A leucine on one of the target's helices lies at the heart of the binding site, where side chains from the binder's first and third helices meet. The target is a gammaproteobacterial antitoxin Xre/MbcA/ParS-like toxin-binding domain-containing protein, possibly just one domain of it, and the binder is a 71-residue minibinder.

Target sequence: MSDNQAWANYAGLFLDEFDDTKENRELIDYVGDKEIAAVIKYHFRATYKNWLTSKVDALDGKTPSECLKSERGRSQLKEILMRMH

Starting design: HLSKEEREEIKKEIEKLIEIFKKPQLILIDFVRDSGGKKSQNPLLYQIIKFILKSIQKIINFLEDIYEALN

Co-folded model of the target and the binder:
Amino acid sequence: MSDNQAWANYAGLFLDEFDDTKENRELIDYVGDKEIAAVIKYHFRATYKNWLTSKVDALDGKTPSECLKSERGRSQLKEILMRMH
Amino acid sequence: HLSKEEREEIKKEIEKLIEIFKKPQLILIDFVRDSGGKKSQNPLLYQIIKFILKSIQKIINFLEDIYEALN
């Protein structure tokens, strides 16, 4: 299991390219976390909205939006985001 | 002056160059992930990696601009 520093270092790789646009601000507000928003945008680009509402097997069939509602779900989300290519 | 055939040939070579630069980019991202941040107590190394990744992305962006200019 990764620790909080591992997540911060990983997400920090993507923050510089996560521009201050209206769309990205709306994503930050929706997710509640700039780091998670930046990593989602890195992986999914234009398709991130569809991913947020799609059932994901690695999340035990939950959607990422459902996972955002709890601390445990947010930890699960961070873990799968770090392991993706 | 370049024919369509010549442009497509150059575009294929640019695609190869882009793939060459994407490999170290992914390796370095994986290095940060696989280190788990456990050894990220060396902030100089982390900053060096970030700088390298940004430099690689600038090269890829330049190549993509050339690719699109040949359409």

All structures and binding effects here are computed predictions, not measurements. In the starting design, which is the first lead, binder Ile29, Val32, Tyr46 and Leu53 surround that leucine, target Leu13.

## Trial 1: position 33

R33K replaces a helix 1 arginine that rests against target Tyr10 and Met82. The variant is predicted to bind worse. It yields no reliable pose, so a need for arginine's broad, flat guanidinium group is only an inference.

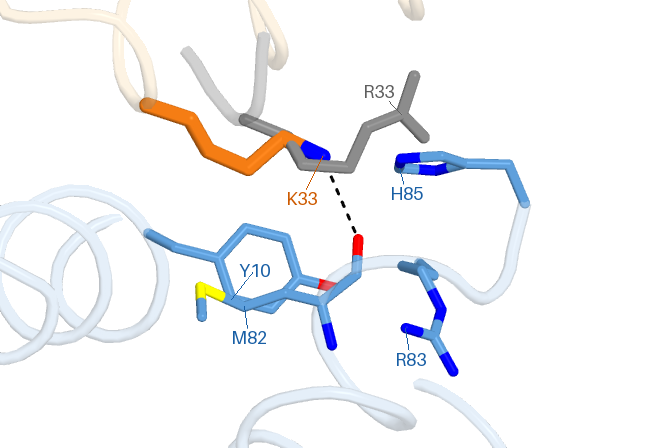
R33K near target Tyr10, Met82, Arg83 and His85, with the old side chain gray, the new one orange and target residues blue. Each close-up shows one of several predicted models, with close polar atoms joined by dashes; the description keeps to bonds found in a majority of the models.

## Trial 2: position 54

K54S removes a helix 3 lysine that forms a salt bridge with target Asp16. The mutation is expected to help and is kept. Ser54 hydrogen-bonds to target Glu17, while binder Lys58 and Glu64 gain salt bridges to target Glu17 and Arg45, respectively. The shorter side chain may let the helix settle closer.

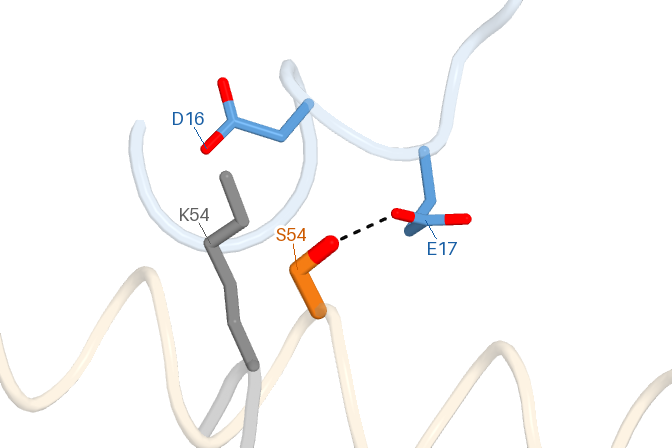
K54S beside target Asp16 and Glu17.

## Trial 3: position 46

Y46F alters a helix 3 tyrosine that lies against target Asn9 and Leu13 and hydrogen-bonds to the Asn9 backbone. Predicted binding is far worse than for the current lead. No dependable pose emerges, but phenylalanine lacks only the hydroxyl, suggesting that this hydrogen bond is an anchor.

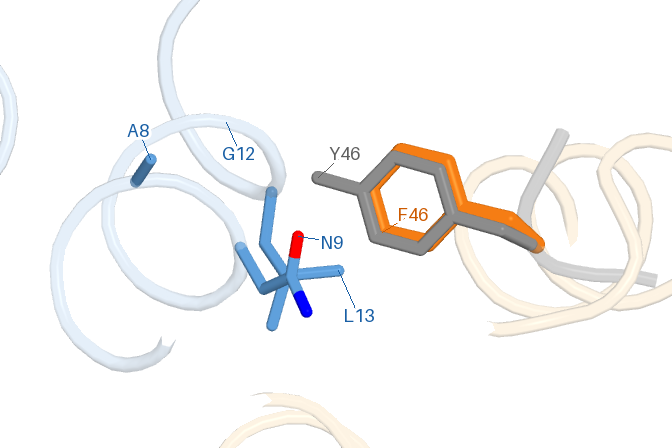
Y46F with target Ala8, Asn9, Gly12 and Leu13.

## Trial 4: positions 53 and 61

L53H and N61D change helix 3, where the leucine contacts target Leu13 and the asparagine grazes target Glu17 and Arg45. The pair comes out behind in the prediction. His53 reaches target Leu13 and Phe14, while Asp61 sits near target Glu17, which loses its salt bridge to binder Lys58. Either polarity in a hydrophobic patch or charge repulsion could be responsible.

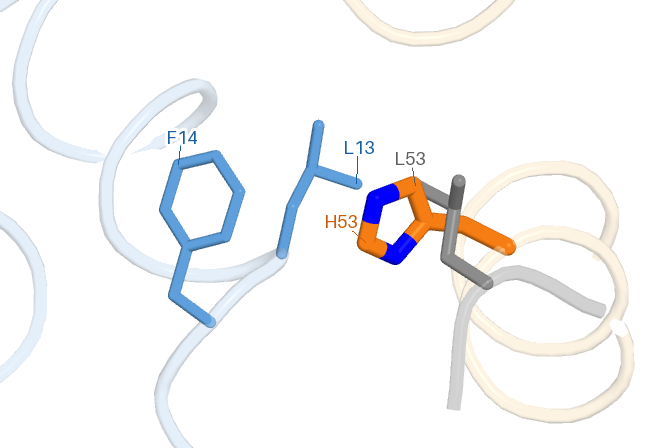
L53H beside target Leu13 and Phe14.

## Trial 5: position 39

K39L replaces a helix 2 lysine that has no lasting contact with the target. It is predicted to stabilize the complex and joins the current lead. Leu39 only brushes target Asn9, but binder Ser40 and the Gly36 backbone gain hydrogen bonds to that residue, while the polar contacts gained in trial 2 disappear. The benefit may come indirectly, from better seating of helix 2.

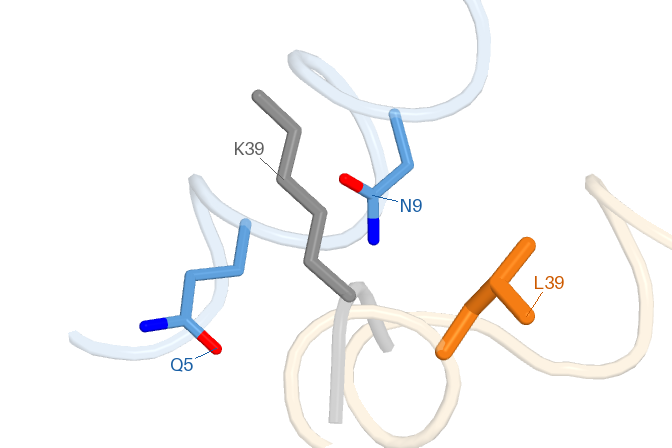
K39L near target Gln5 and Asn9.

## Trial 6: positions 26 and 37

L26N changes a helix 1 leucine that skims target Tyr42 and His85, and G37Q a helix 2 glycine marginally touching target Gln5, Ala6 and Asn9. Together they come out ahead in the prediction, and both are carried forward. Asn26 lies against target His85 and hydrogen-bonds to it, Gln37 hardly reaches target Gln5, and the binder's Val32 backbone bonds to target Asn9. A polar partner plausibly suits the histidine, though neither mutation is tested alone.

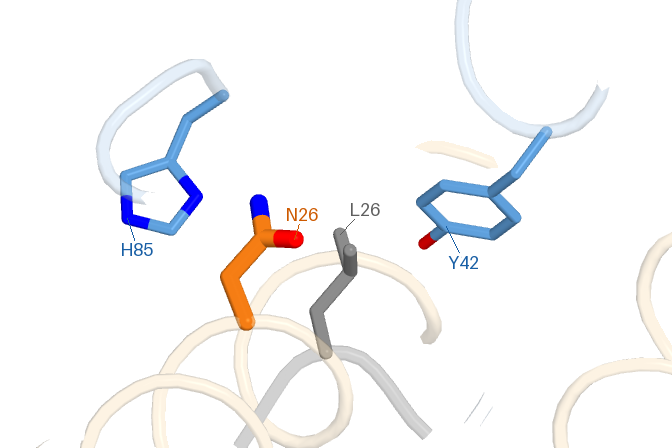
L26N with target Tyr42 and His85.

## Trial 7: position 30

D30P replaces a helix 1 aspartate hydrogen-bonded to target His85. This is expected to hurt. Pro30 makes no consistent contact, and binder Asn26 also lets go of the histidine. Proline lacks a backbone amide hydrogen and may distort the helix.

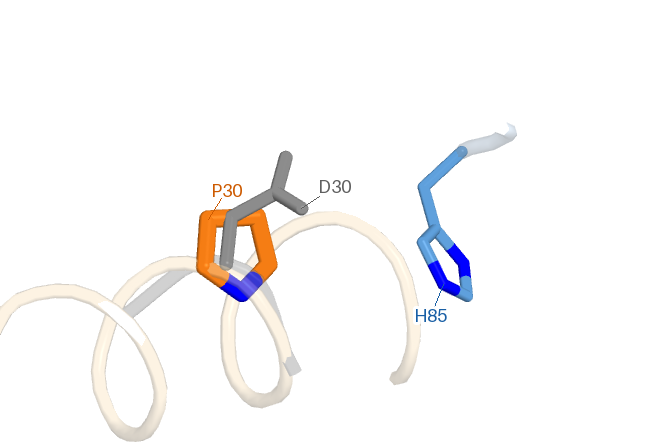
D30P near target His85.

## Trial 8: positions 30 and 37

D30N neutralizes the same aspartate, and Q37H replaces the glutamine at the edge of target Gln5. Predicted binding is about unchanged, so the current lead stands. Asn30 loses the hydrogen bond to target His85, while His37 gains one to target Gln5. The effects may cancel, or both may be small.

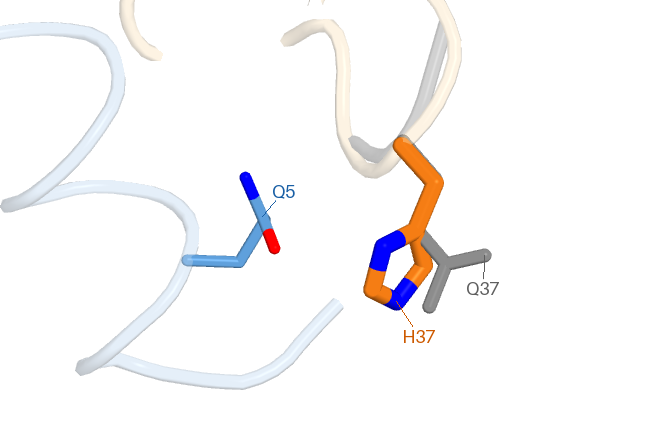
Q37H beside target Gln5.

## Trial 9: positions 32 and 46

V32P and Y46S alter two residues that contact target Leu13. The valine's backbone also hydrogen-bonds to target Asn9, and the tyrosine to the target backbone at Asn9 and Leu13. The variant falls far behind in the prediction. Its pose is uncertain, but proline may disrupt helix 1, and serine is probably too short to stand in for tyrosine.

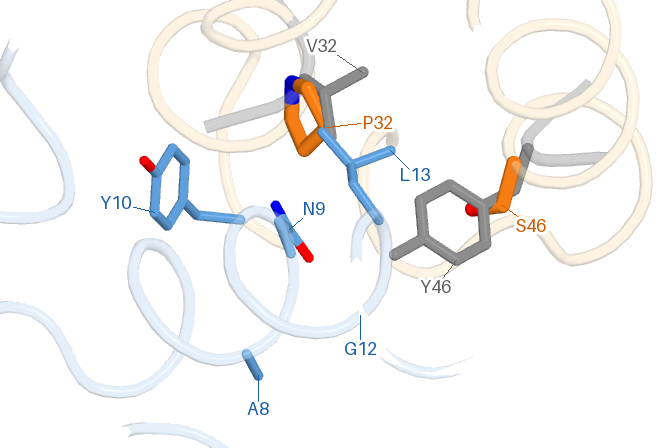
Y46S and V32P laid onto the earlier design's pose, near target Asn9, Tyr10 and Leu13.

## Trial 10: position 53

L53F enlarges the helix 3 leucine resting on target Leu13. The variant is predicted to bind better and becomes the current lead. Phe53 spans target Leu13, Phe14 and Tyr42, and that tyrosine also gains a hydrogen bond with binder Gln25 and contact with binder Ile29. The aromatic ring appears to fill this hydrophobic patch more completely.

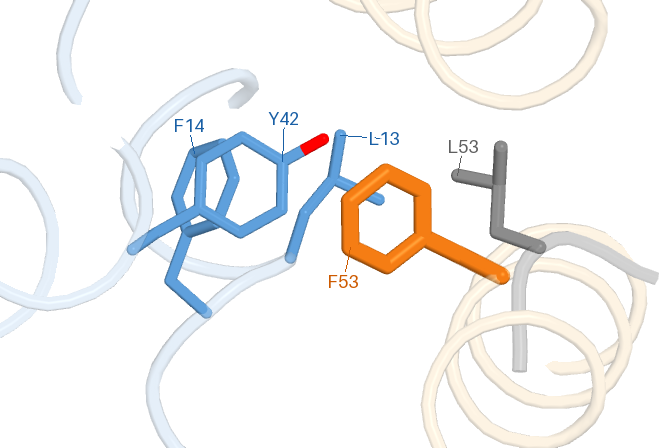
L53F among target Leu13, Phe14 and Tyr42.

## Trial 11: position 53

F53A removes the ring lying across target Leu13, Phe14 and Tyr42. It is predicted to destabilize the complex. Ala53 scarcely reaches the leucine, and binder Gln25 loses its hydrogen bond. With the earlier variants, this suggests that the position needs nonpolar bulk.

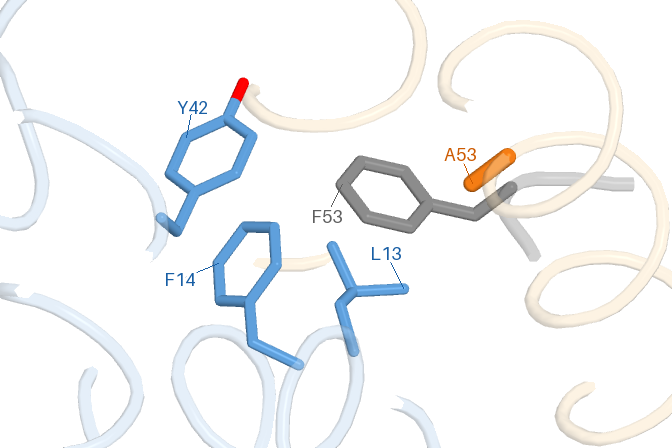
F53A with target Leu13, Phe14 and Tyr42.

## Trial 12: positions 32 and 39

V32N and L39A replace two side chains that now lean on target Asn9, the valine also touching target Leu13. Binding is predicted to worsen. Asn32 hydrogen-bonds to target Asn9 and still meets the leucine, whereas Ala39 nearly loses contact. Reduced nonpolar packing at either position is a plausible cause.

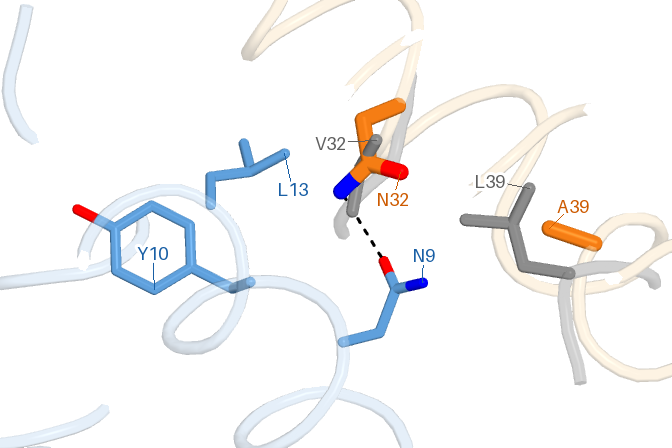
V32N and L39A near target Asn9, Tyr10 and Leu13.

## Trial 13: positions 33 and 50

R33Q changes the arginine that contacts target Met82 and Arg83 and bonds to the Met82 backbone, while K50D changes a helix 3 lysine grazing target Gly12 and Leu13. The combination is expected to hurt. Gln33 keeps the backbone bond and removes a positive charge near target Arg83, but Asp50 lands close to target Asp16. That repulsion may contribute, as may the loss of arginine, given trial 1.

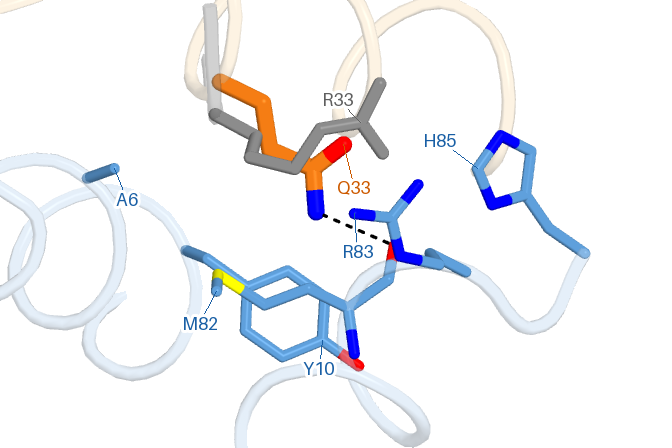
R33Q with target Tyr10, Met82 and Arg83.

## Trial 14: position 35

S35H replaces a helix 1 serine in faint contact with target Asn9. The prediction is essentially level, and the mutation is not kept. His35 finds no steady partner, suggesting a peripheral position.

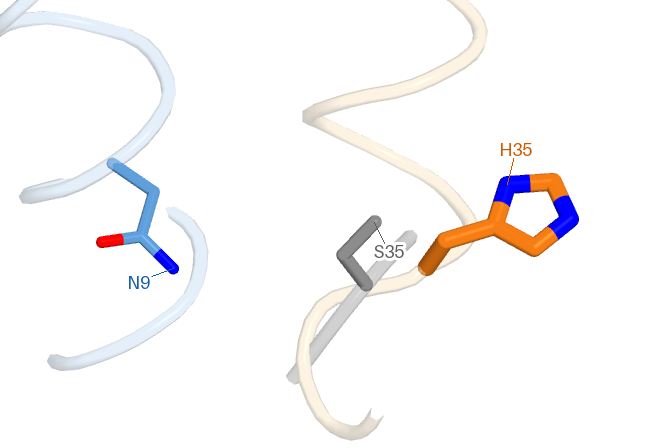
S35H near target Asn9.

## Trial 15: positions 36 and 57

G36L replaces a loop glycine whose backbone bonds to target Asn9, and Q57V a helix 3 glutamine lying against target Glu17 and Tyr42. The pair is predicted to destabilize the complex severely. Leu36 keeps the bond and adds contact with target Met1 and Ala6, but Val57 misses target Tyr42, and binder Asn26 and Ile29 leave target His85. Bulk in the loop may shift the binder, or valine may suit the helix poorly.

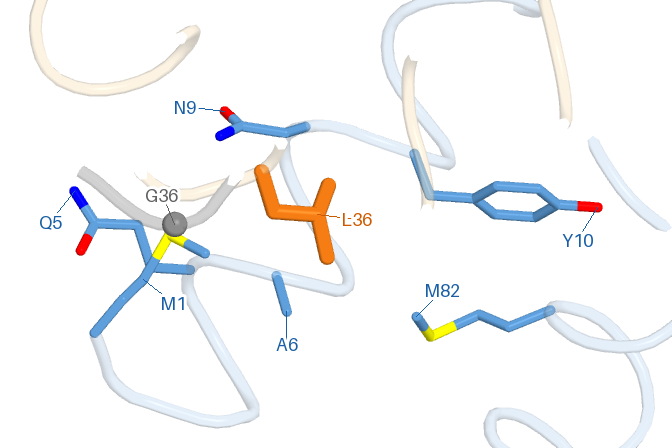
G36L among target Met1, Ala6 and Asn9.

## Trial 16: positions 49 and 57

I49V shortens a helix 3 isoleucine that just reaches target Leu13, and Q57R replaces the glutamine on target Glu17 and Tyr42. In the prediction, this variant comes out behind. Val49 loses contact, while Arg57 forms a salt bridge with the glutamate and stays on the tyrosine. Contacts lost by binder Asn26, Ile29 and Asp30 may outweigh the new charge pair.

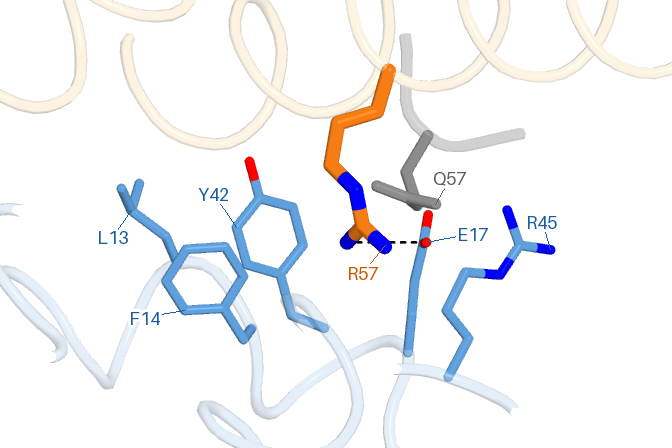
Q57R with target Glu17, Tyr42 and Arg45.

## Trial 17: positions 25 and 61

Q25D changes the helix 1 glutamine hydrogen-bonded to target Tyr42, and N61Q the asparagine now bonded to target Glu17 and Arg45. The variant is predicted to bind far worse. Asp25 only skims the tyrosine, and Gln61 has no stable contact. These bonds probably depend on side-chain length, although each mutation's share is unknown.

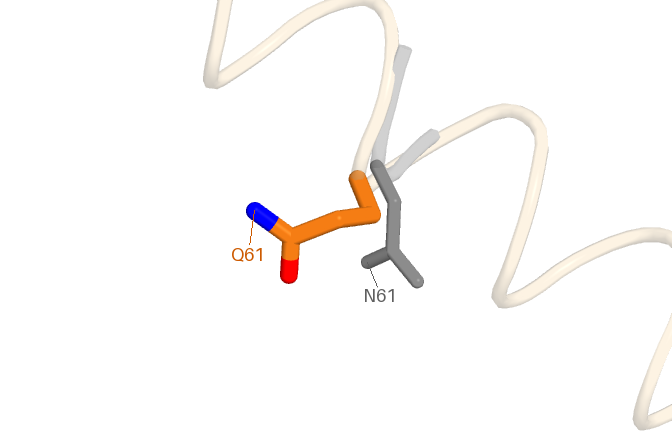
N61Q with the old binder laid onto the new pose and no target residue close enough to draw.

## The resulting design

The best design is that of trial 10. It carries L26N, G37Q, K39L, L53F and K54S, has a confidently modelled interface, and is predicted to bind far better than the start.

Final sequence: HLSKEEREEIKKEIEKLIEIFKKPQNILIDFVRDSGQKLSQNPLLYQIIKFIFSSIQKIINFLEDIYEALN

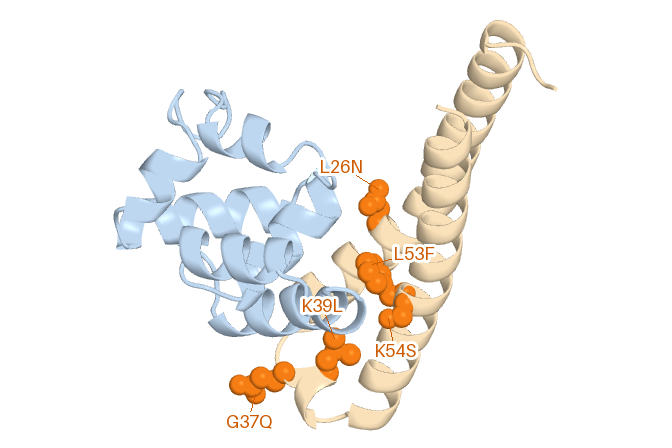
The final complex, with the target pale blue, the binder pale orange and side chains that differ from the start as orange spheres.

The predictions favor a nonpolar center, with binder Ile29 and an aromatic Phe53 covering target Leu13, Phe14 and Tyr42, and Val32 alongside. Around target Asn9, they favor the hydroxyl of binder Tyr46, backbone hydrogen bonds from Val32 and Gly36, and leucine over lysine at 39.

At the rim, they favor polar side chains of suitable reach: binder Gln25 for target Tyr42, Asn26 and Asp30 for target His85, and Arg33 for target Met82. Binder Gln57, Lys58, Asn61 and Glu64 line the patch formed by target Glu17 and Arg45, and serine is preferred to lysine at 54.

They disfavor losing the Tyr46 hydroxyl, shrinking Phe53, exchanging Arg33 for lysine and placing proline in helix 1. Less certainly, because the mutations come in pairs, they also disfavor polar residues in the center, bulk at 36, altered reach at 25 or 61, and acidic side chains beside target Asp16 or Glu17.